The target is a sorbitol dehydrogenase from Agrobacterium larrymoorei, possibly only one domain of it. The site is mostly helical, and it asks for two things at once. Broad aromatic and aliphatic faces (Tyr88, Trp125, Trp143, Leu71, Ile84) call for a greasy, well-fitted partner. Between them lie polar and charged groups, such as Glu64, Gln81 and Lys120, along with stretches of exposed backbone that need hydrogen-bonding partners. A loop of small residues, from Gly129 to Ala132, offers little to grip.

The binder is a helical miniprotein of 93 residues, and every edit below is made in it. Structures and effects alike are computed: each effect is read from how a prediction model judges the interface, and nothing here is measured.

Target sequence: MTAELSAFIRLSSILTGYSPLKLGAAAVAPTYYRLLEKVLQPAIFEALKKSASAFSAENDAQAEADVAILLKDRMLGPVLQNLITVWYTGTWSALPAEWKQQFGDSTYDITHVVSSEAYKGGLQWLAAGGHASGANHQGFAAWSLPPQGIPA

Starting binder sequence: RRRFSDDFEALFRRFRNKDGDDITKESNTFVAFFGPDFLEELRRRVRKAKKNGRADDLKEYLKDIFERLSKRLGPDNNPLLEFLAIIYERLKA

Folding the sequences together gives this model.
């Protein structure tokens, strides 16, 4: 697995709340990486990759804080929101018209189901109690576990 | 938003009111977004969860996921949040 794909999977893990292992086992991770390359202007895709590669490999709390800042960024934030959505649904959402006006359009940036594999393996189905594949150990990030069951 | 739980309930209430309409009329938009087998896959997973006695656990899990995603995606007009609301309502029925 390339360093760029690994960084993308870690970014996706922080964004979606599923572990890098769970997302890496999904065959669609390279598909979503290439989708972003195709729907984004090259300079924007490079900015996304540089941001993902800059996250601390050893400090998950810092990486989560950095991703939270990126979600508020006017350029990368909407891209990350649609990345969350494509992981859960298998469907790429076109970026907003105002975003395209400011940062550039692409003929590939249209709302569409990415593939039947992406749809069937969407994280929404794992949230609904199904598994896409593999063992379901406690590898889902803090999101997948309910808050500790201590009352109040 | 301090009213996140109120926004969550309002979204579910709006969706439940829509659930009385012919879902086939809305399914063309959902099929374009969620894929051609959306309704059948949803129906299958809800039925499995109910038969396995997992419906209450899944409702709690979906509510947690919905709350966490709403913070990142915003509560309005997101197809993923609408989809999670659909699953939640079908698990209640």
């Amino acid at each position: 697995m390339t360093a760029e794909l690994s960084a993308f999977i870690r970014l996706s893990s922080i964004l979606t709340g599923y572990s890098p292992l769970k997302l890496g086992a999904a065959a669609v991770a390279p598909t979503y990486y290439r989708l972003l390359e195709k729907v984004l202007q090259p300079a924007i895709f490079e900015a996304l990759k540089k941001s993902a590669s800059a996250f601390s490999a050893e400090n998950d709390a810092q990486a989560e804080a950095d991703v939270a800042i990126l979600l508020k960024d006017r350029m990368l934030g909407p891209v990350l929101q649609n990345l969350i959505t494509v992981w859960y649904t298998g469907t790429w959402s076109a970026l907003p018209a105002e975003w395209k006006q400011q940062f550039g359009d692409s003929t590939y940036d249209i709302t569409h189901v990415v593939s039947s594999e992406a749809y069937k393996g969407g994280l929404q189905w794992l949230a609904a109690g199904g598994h896409a594949s593999g063992a379901n150990h406690q590898g889902f990030a803090a999101w997948s576990l309910p808050p500790q069951g201590i009352p109040a | 938003r301090r009213r996140f739980s109120d926004d969550f309930e309002a979204l579910f209430r709006r969706f439940r009111n829509k659930d009385g309409d012919d879902i086939t009329k809305e399914s063309n938009t959902f099929v374009a977004f969620f894929g051609p087998d959306f309704l059948e896959e949803l129906r299958r997973r809800v039925r499995k969860a109910k038969k396995n006695g997992r419906a209450d656990d899944l409702k709690e899990y979906l509510k947690d996921i919905f709350e966490r995603l709403s913070k990142r995606l915003g509560p309005d007009n997101n197809p993923l949040l609408e989809f999670l609301a659909i699953i939640y309502e079908r698990l209640k029925a």

### F33L, F34Y and R72V

In terms of predicted binding, F33L, F34Y and R72V together are a step backward from the starting design, which stays in place. Phe33 and Phe34 sit in a binder loop against the target's Thr89, with Phe33 also reaching Thr85 and Thr91. Arg72, on helix 4, hydrogen-bonds through its side chain to the backbone of the target's Ile14 and Leu15 and lies against Leu71 and Ile84. The model places none of the new side chains reliably. Valine cannot make arginine's side-chain hydrogen bonds, which may contribute, but the three edits are not separated.

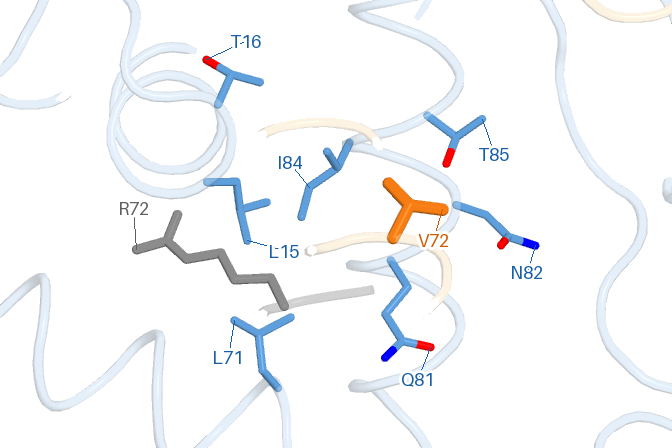
Close-up of R72V laid onto the earlier design's pose, with the old side chain gray, the new one orange and target residues including Leu15, Leu71, Gln81 and Ile84 blue. Only one of the repeated predictions is pictured each time, with dashes for its possible hydrogen bonds; only those that persist from model to model count as bonds in the text.

### A32S, D64N and R72Y

According to the prediction, A32S, D64N and R72Y make the binder worse at holding the target, and none is kept. Ala32 has only marginal contact with the target's Thr91, His112 and Val113, and Asp64 is similarly peripheral, near Trp143 and Leu145. Arg72 is the one with substantial contacts to lose. Tyrosine is polar at its tip but carries no positive charge, so it is probably a poor stand-in for arginine here. No reliable position is predicted for any of the three replacements.

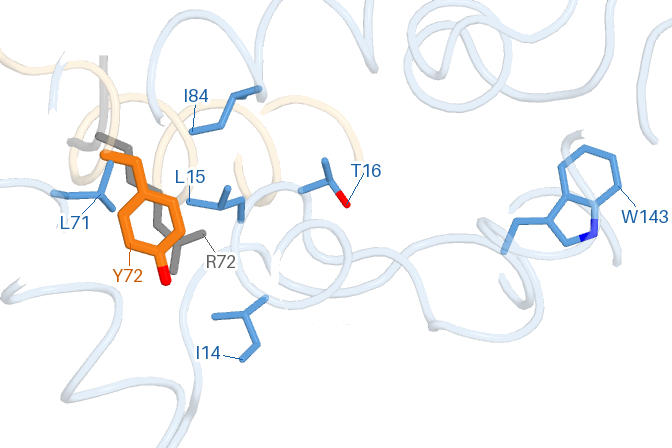
Close-up of R72Y, with the target's Ile14, Leu15, Leu71, Ile84 and Trp143 among the residues drawn.

### F34Y

Against the best design so far, the F34Y variant ties on predicted affinity, so Phe34 stays. Phenylalanine rests on the target's Thr89. Tyrosine instead sits against Gln124, and its backbone hydrogen-bonds to Tyr119. Elsewhere, the binder's Ile65 loses its contact with Phe140. Both side chains are aromatic and similar in size, which may be why this loop position accepts either.

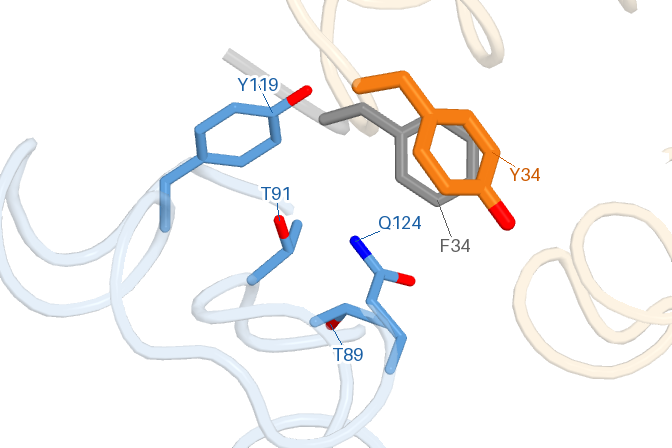
Close-up of F34Y, with the target's Thr89, Thr91, Tyr119 and Gln124.

### L73T

Predicted binding to the target after L73T: reduced, tentatively. Leu73 remains. It sits on helix 4 beside Arg72 and fills space against the target's Gln81 and Ile84. Threonine is smaller and more polar, so it likely covers the greasy side of Ile84 less well. The model does not settle on a position for it, but this edit stands alone, so the loss can be assigned to position 73.

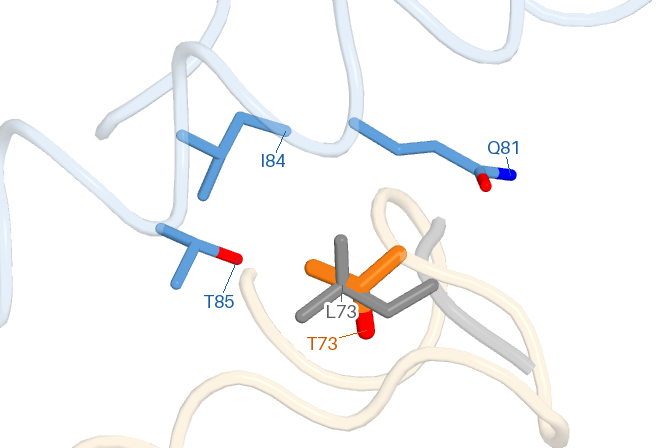
Close-up of L73T, with the target's Gln81, Ile84 and Thr85.

### E41R and Y61R

In terms of predicted binding, E41R and Y61R together are an improvement over the best design so far, and both are carried forward. On helix 3, Glu41 lies against the target's Trp125. Arg41 keeps that contact and adds a side-chain hydrogen bond to the backbone of Lys120. On helix 4, Tyr61 leaves Ala127 and Arg61 lies against Phe140 instead. There are costs: Phe33 loses Thr85, and Arg45 loses its hydrogen bond to the backbone of Trp125. The new bond from Arg41 may help, but the pair is never split.

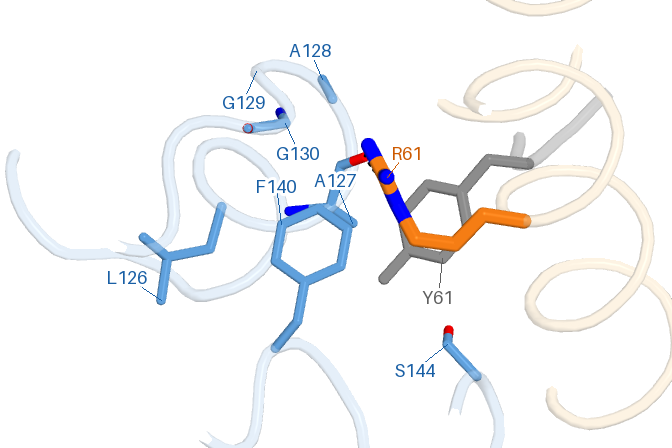
Close-up of Y61R, with the target's Ala127, Ala128, Gly129 and Phe140 among the residues drawn.

### K48A, I65A and F66A

According to the prediction, K48A, I65A and F66A make the binder far worse at holding the target, and all three are dropped. Lys48 hydrogen-bonds to the target's His131. Ile65 lies loosely near Tyr88, Ala127, Ala141 and Trp143, while Phe66 has no steady contact with the target. Three cuts to alanine remove a charge and much greasy bulk, which plausibly weakens the interface, the binder's own packing, or both. Which cut matters most is unknown.

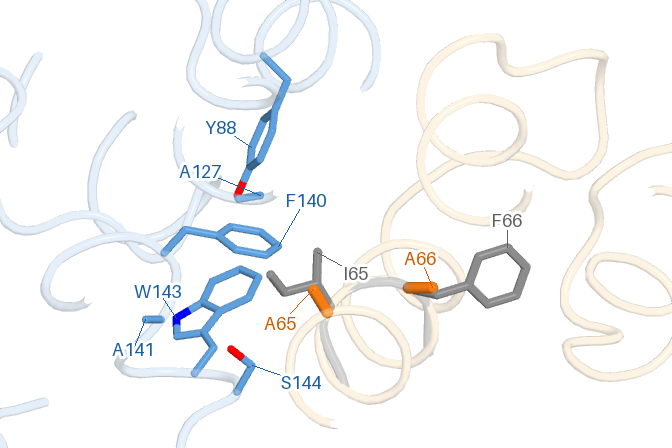
Close-up of I65A and F66A, with the target's Tyr88, Ala127, Phe140 and Trp143 among the residues drawn.

### R72I

Against the best design so far, the R72I variant loses heavily on predicted affinity, and Arg72 stays. In the current design this arginine also forms a salt bridge with the target's Glu64 and touches Trp143, besides its bonds to the backbone of Ile14 and Leu15 and its packing on Leu71 and Ile84. Isoleucine can offer greasy contact but neither charge nor side-chain hydrogen bonds. As the only edit, it ties the large predicted loss to position 72.

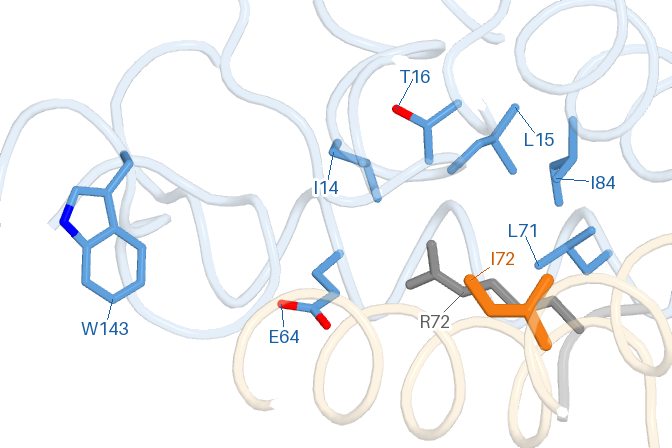
Close-up of R72I, with the target's Ile14, Leu15, Glu64, Leu71 and Ile84 among the residues drawn.

### D37F and R72W

Predicted binding to the target after D37F and R72W: sharply reduced, tentatively. Neither edit is kept. Asp37, on helix 3, hydrogen-bonds to the target's Tyr119, an interaction the phenylalanine side chain cannot replace. Tryptophan at 72 is large enough to cover Leu71 and Ile84 but cannot form a salt bridge with Glu64. Either change could hurt, and the variant does not tell them apart.

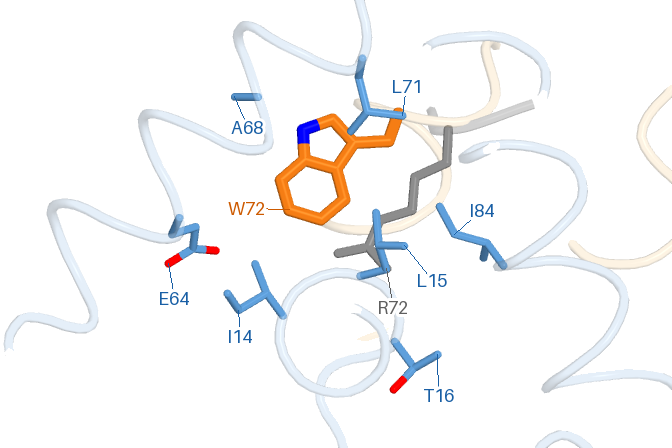
Close-up of R72W, with the target's Ile14, Leu15, Glu64, Leu71 and Ile84 among the residues drawn.

### G35A, R72H and F83L

In terms of predicted binding, G35A, R72H and F83L together are a large step backward from the best design so far, which is unchanged. Gly35 only grazes the target's Tyr119. Phe83, on helix 5, lies against Gln124, Trp125 and Ala128, and leucine gives up its aromatic ring there. Histidine is shorter than arginine and often uncharged, so it is a doubtful partner for Glu64. The shares of the loss cannot be divided.

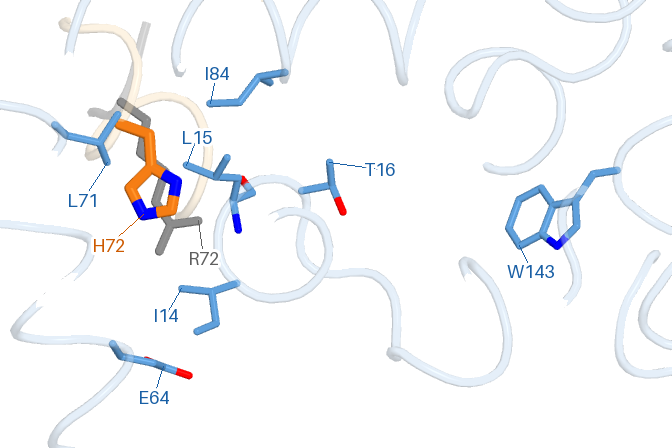
Close-up of R72H, with the target's Ile14, Leu15, Glu64, Leu71 and Trp143 among the residues drawn.

### F34T, P36L and R72F

According to the prediction, F34T, P36L and R72F make the binder worse at holding the target, and they are set aside. Phe72 does find a place, against the target's Leu15, Ala68, Leu71 and Ile84, and its backbone still bonds to Gln81. What goes missing is arginine's salt bridge to Glu64 and its side-chain bonds to the backbone. The whole pose also shifts: Arg68 gains a bond to the backbone of Ile14, while Arg41 loses both Lys120 and Trp125. Greasy contact alone seems not to make up for the lost polar ones.

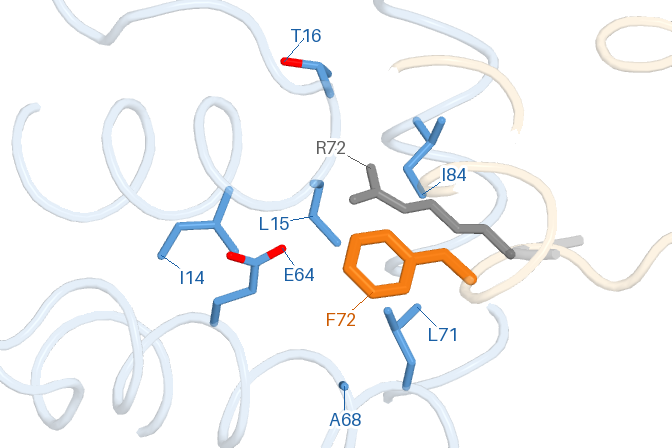
Close-up of R72F, with the target's Leu15, Glu64, Ala68, Leu71 and Ile84 among the residues drawn.

### F33Q, L62I and D76K

Against the best design so far, the variant with F33Q, L62I and D76K wins on predicted affinity, and all three edits are carried forward. Phe33 gives up its contacts with the target's Thr89 and Thr91, and Gln33 only skims Tyr119. Ile62 settles against Ala127, which Leu62 merely grazed. Position 76 has no steady target contact before or after. Arg45 regains its bond to the backbone of Trp125, while Arg61 leaves Phe140. These mixed changes do not clearly explain the gain, nor show which edit brings it.

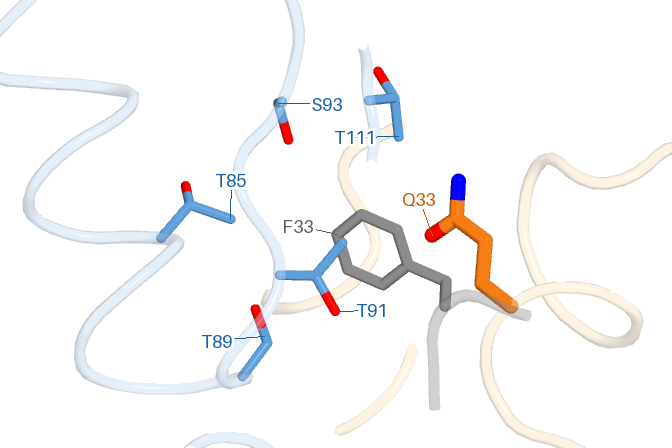
Close-up of F33Q, with the target's Thr85, Thr89, Thr91 and Ser93 among the residues drawn.

### K48E

Predicted binding to the target after K48E: improved, tentatively. Glu48 is carried forward. The edit reverses a charge on helix 3, yet in the current pose neither lysine nor glutamate holds a steady contact with the target. The one gain listed is remote: Pro79 now rests on Thr85. The contacts therefore leave the improvement unexplained, though it belongs to this single edit.

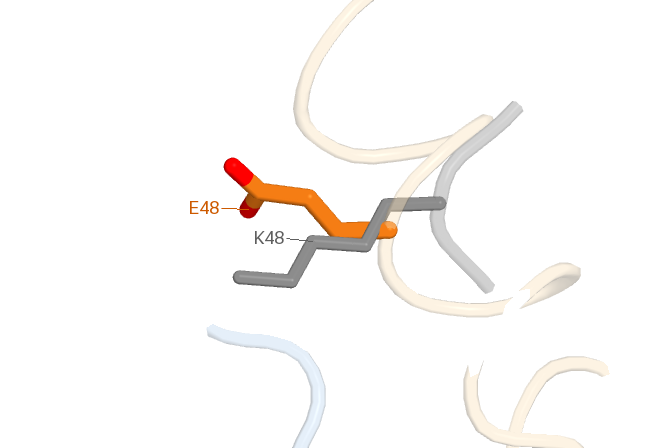
Close-up of K48E, where no target residue is close enough to be drawn.

### F34Q and R61N

In terms of predicted binding, F34Q and R61N together are neither a gain nor a loss relative to the best design so far, which keeps Phe34 and Arg61. Gln34 gains a side-chain hydrogen bond to the target's Tyr119, where Phe34 had no steady contact. Asn61 loses what Arg61 now has: bonds to the backbone of Ala127 and His131, and packing on Ala127. Asparagine is much shorter, which may explain that loss. Gains and losses may roughly cancel.

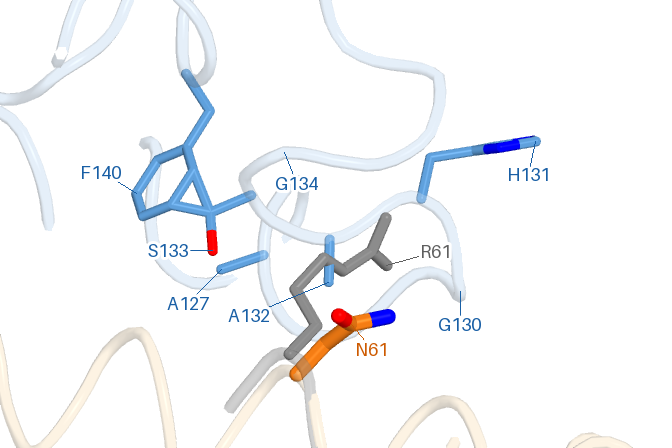
Close-up of R61N, with the target's Ala127, Gly130, His131 and Phe140 among the residues drawn.

### R45W

According to the prediction, R45W makes the binder far worse at holding the target, and Arg45 stays. Arginine lies along the target's Trp125, whereas Trp45 moves to Ala128 and the pose shifts with it. Gln33 and Phe34 pick up loop contacts at Thr91, Ser93 and Thr89, but Arg61 loses its bond to the backbone of Ala127 and Pro79 leaves Thr85. Tryptophan's rigid bulk probably does not fit here without displacing its neighbors.

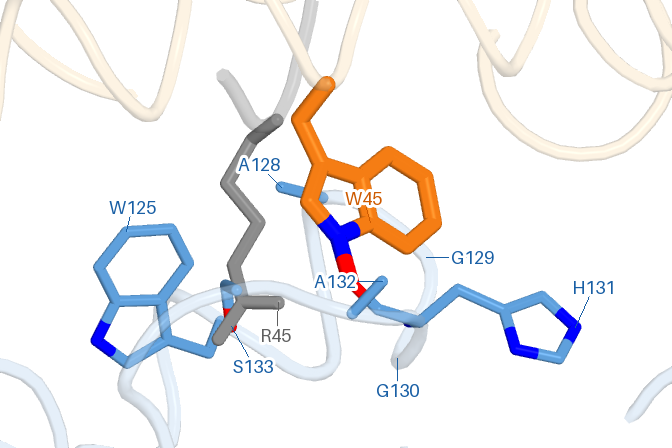
Close-up of R45W, with the target's Trp125, Ala128, Gly129 and His131 among the residues drawn.

### Q33R, F38Y and R61V

Against the best design so far, the variant with Q33R, F38Y and R61V loses heavily on predicted affinity, and nothing from it is kept. Arg33 lacks the backbone bond to the target's Tyr119 that Gln33 makes. Tyr38 keeps Trp125 but loses Tyr119. Val61 only brushes Ala127 and Ala132, and it cannot form arginine's side-chain hydrogen bonds, a likely part of the loss. The pose shifts too, so the blame stays shared.

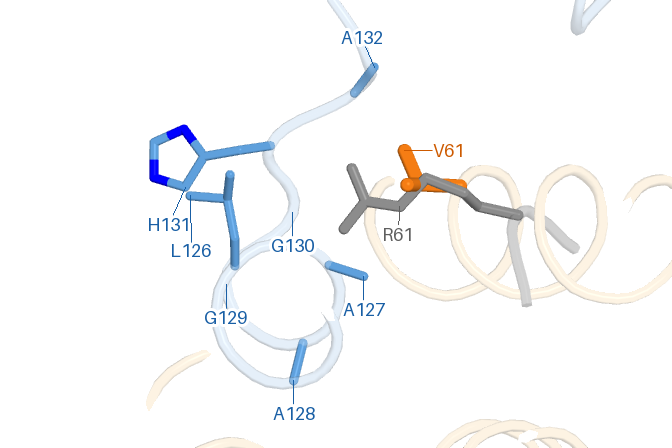
Close-up of R61V, with the target's Ala127, Ala128, Gly129 and His131 among the residues drawn.

### The design that stands

The best design overall is the one reached with K48E. It carries F33Q, E41R, K48E, Y61R, L62I and D76K, and it is predicted to bind far better than the starting design.

Final binder sequence: RRRFSDDFEALFRRFRNKDGDDITKESNTFVAQFGPDFLERLRRRVREAKKNGRADDLKERIKDIFERLSKRLGPKNNPLLEFLAIIYERLKA

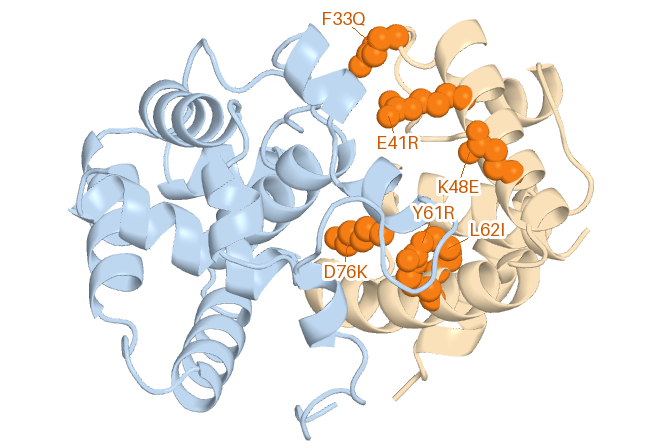
The whole final complex, with the target pale blue, the binder pale orange and the side chains that differ from the start shown as orange spheres.

### What this target wants from a binder

The predictions favor arginine at position 72 above all. Every replacement tried there, whether aliphatic, aromatic or histidine, comes with a loss, and R72I shows a large one on its own. The site seems to want a long, positive side chain that can meet Glu64 and the backbone of Ile14 and Leu15 while lying on Leu71 and Ile84. Next to it, position 73 favors a greasy leucine over threonine.

Around Trp125, the predictions favor arginine at 45, and tryptophan there is best avoided. Arginine at 41 also looks suitable, though it is tested only alongside Y61R. Arginine at 61 can reach the backbone of Ala127 and His131, but its own value is unsettled: asparagine arrives in a tie and valine in a loss, both with other edits. Phe38 and Phe83 supply aromatic surface near Trp125 and are reasonable to keep, although their replacements are never tested alone.

Position 34 is more forgiving: tyrosine ties alone, and glutamine ties in company. Glutamine at 33 and glutamate at 48 belong to the best design, but the contacts do not explain their benefit, and only the glutamate is isolated. The predictions advise most against trading Arg72's charge for grease, forcing bulk in at 45, and trimming several helix side chains to alanine at once.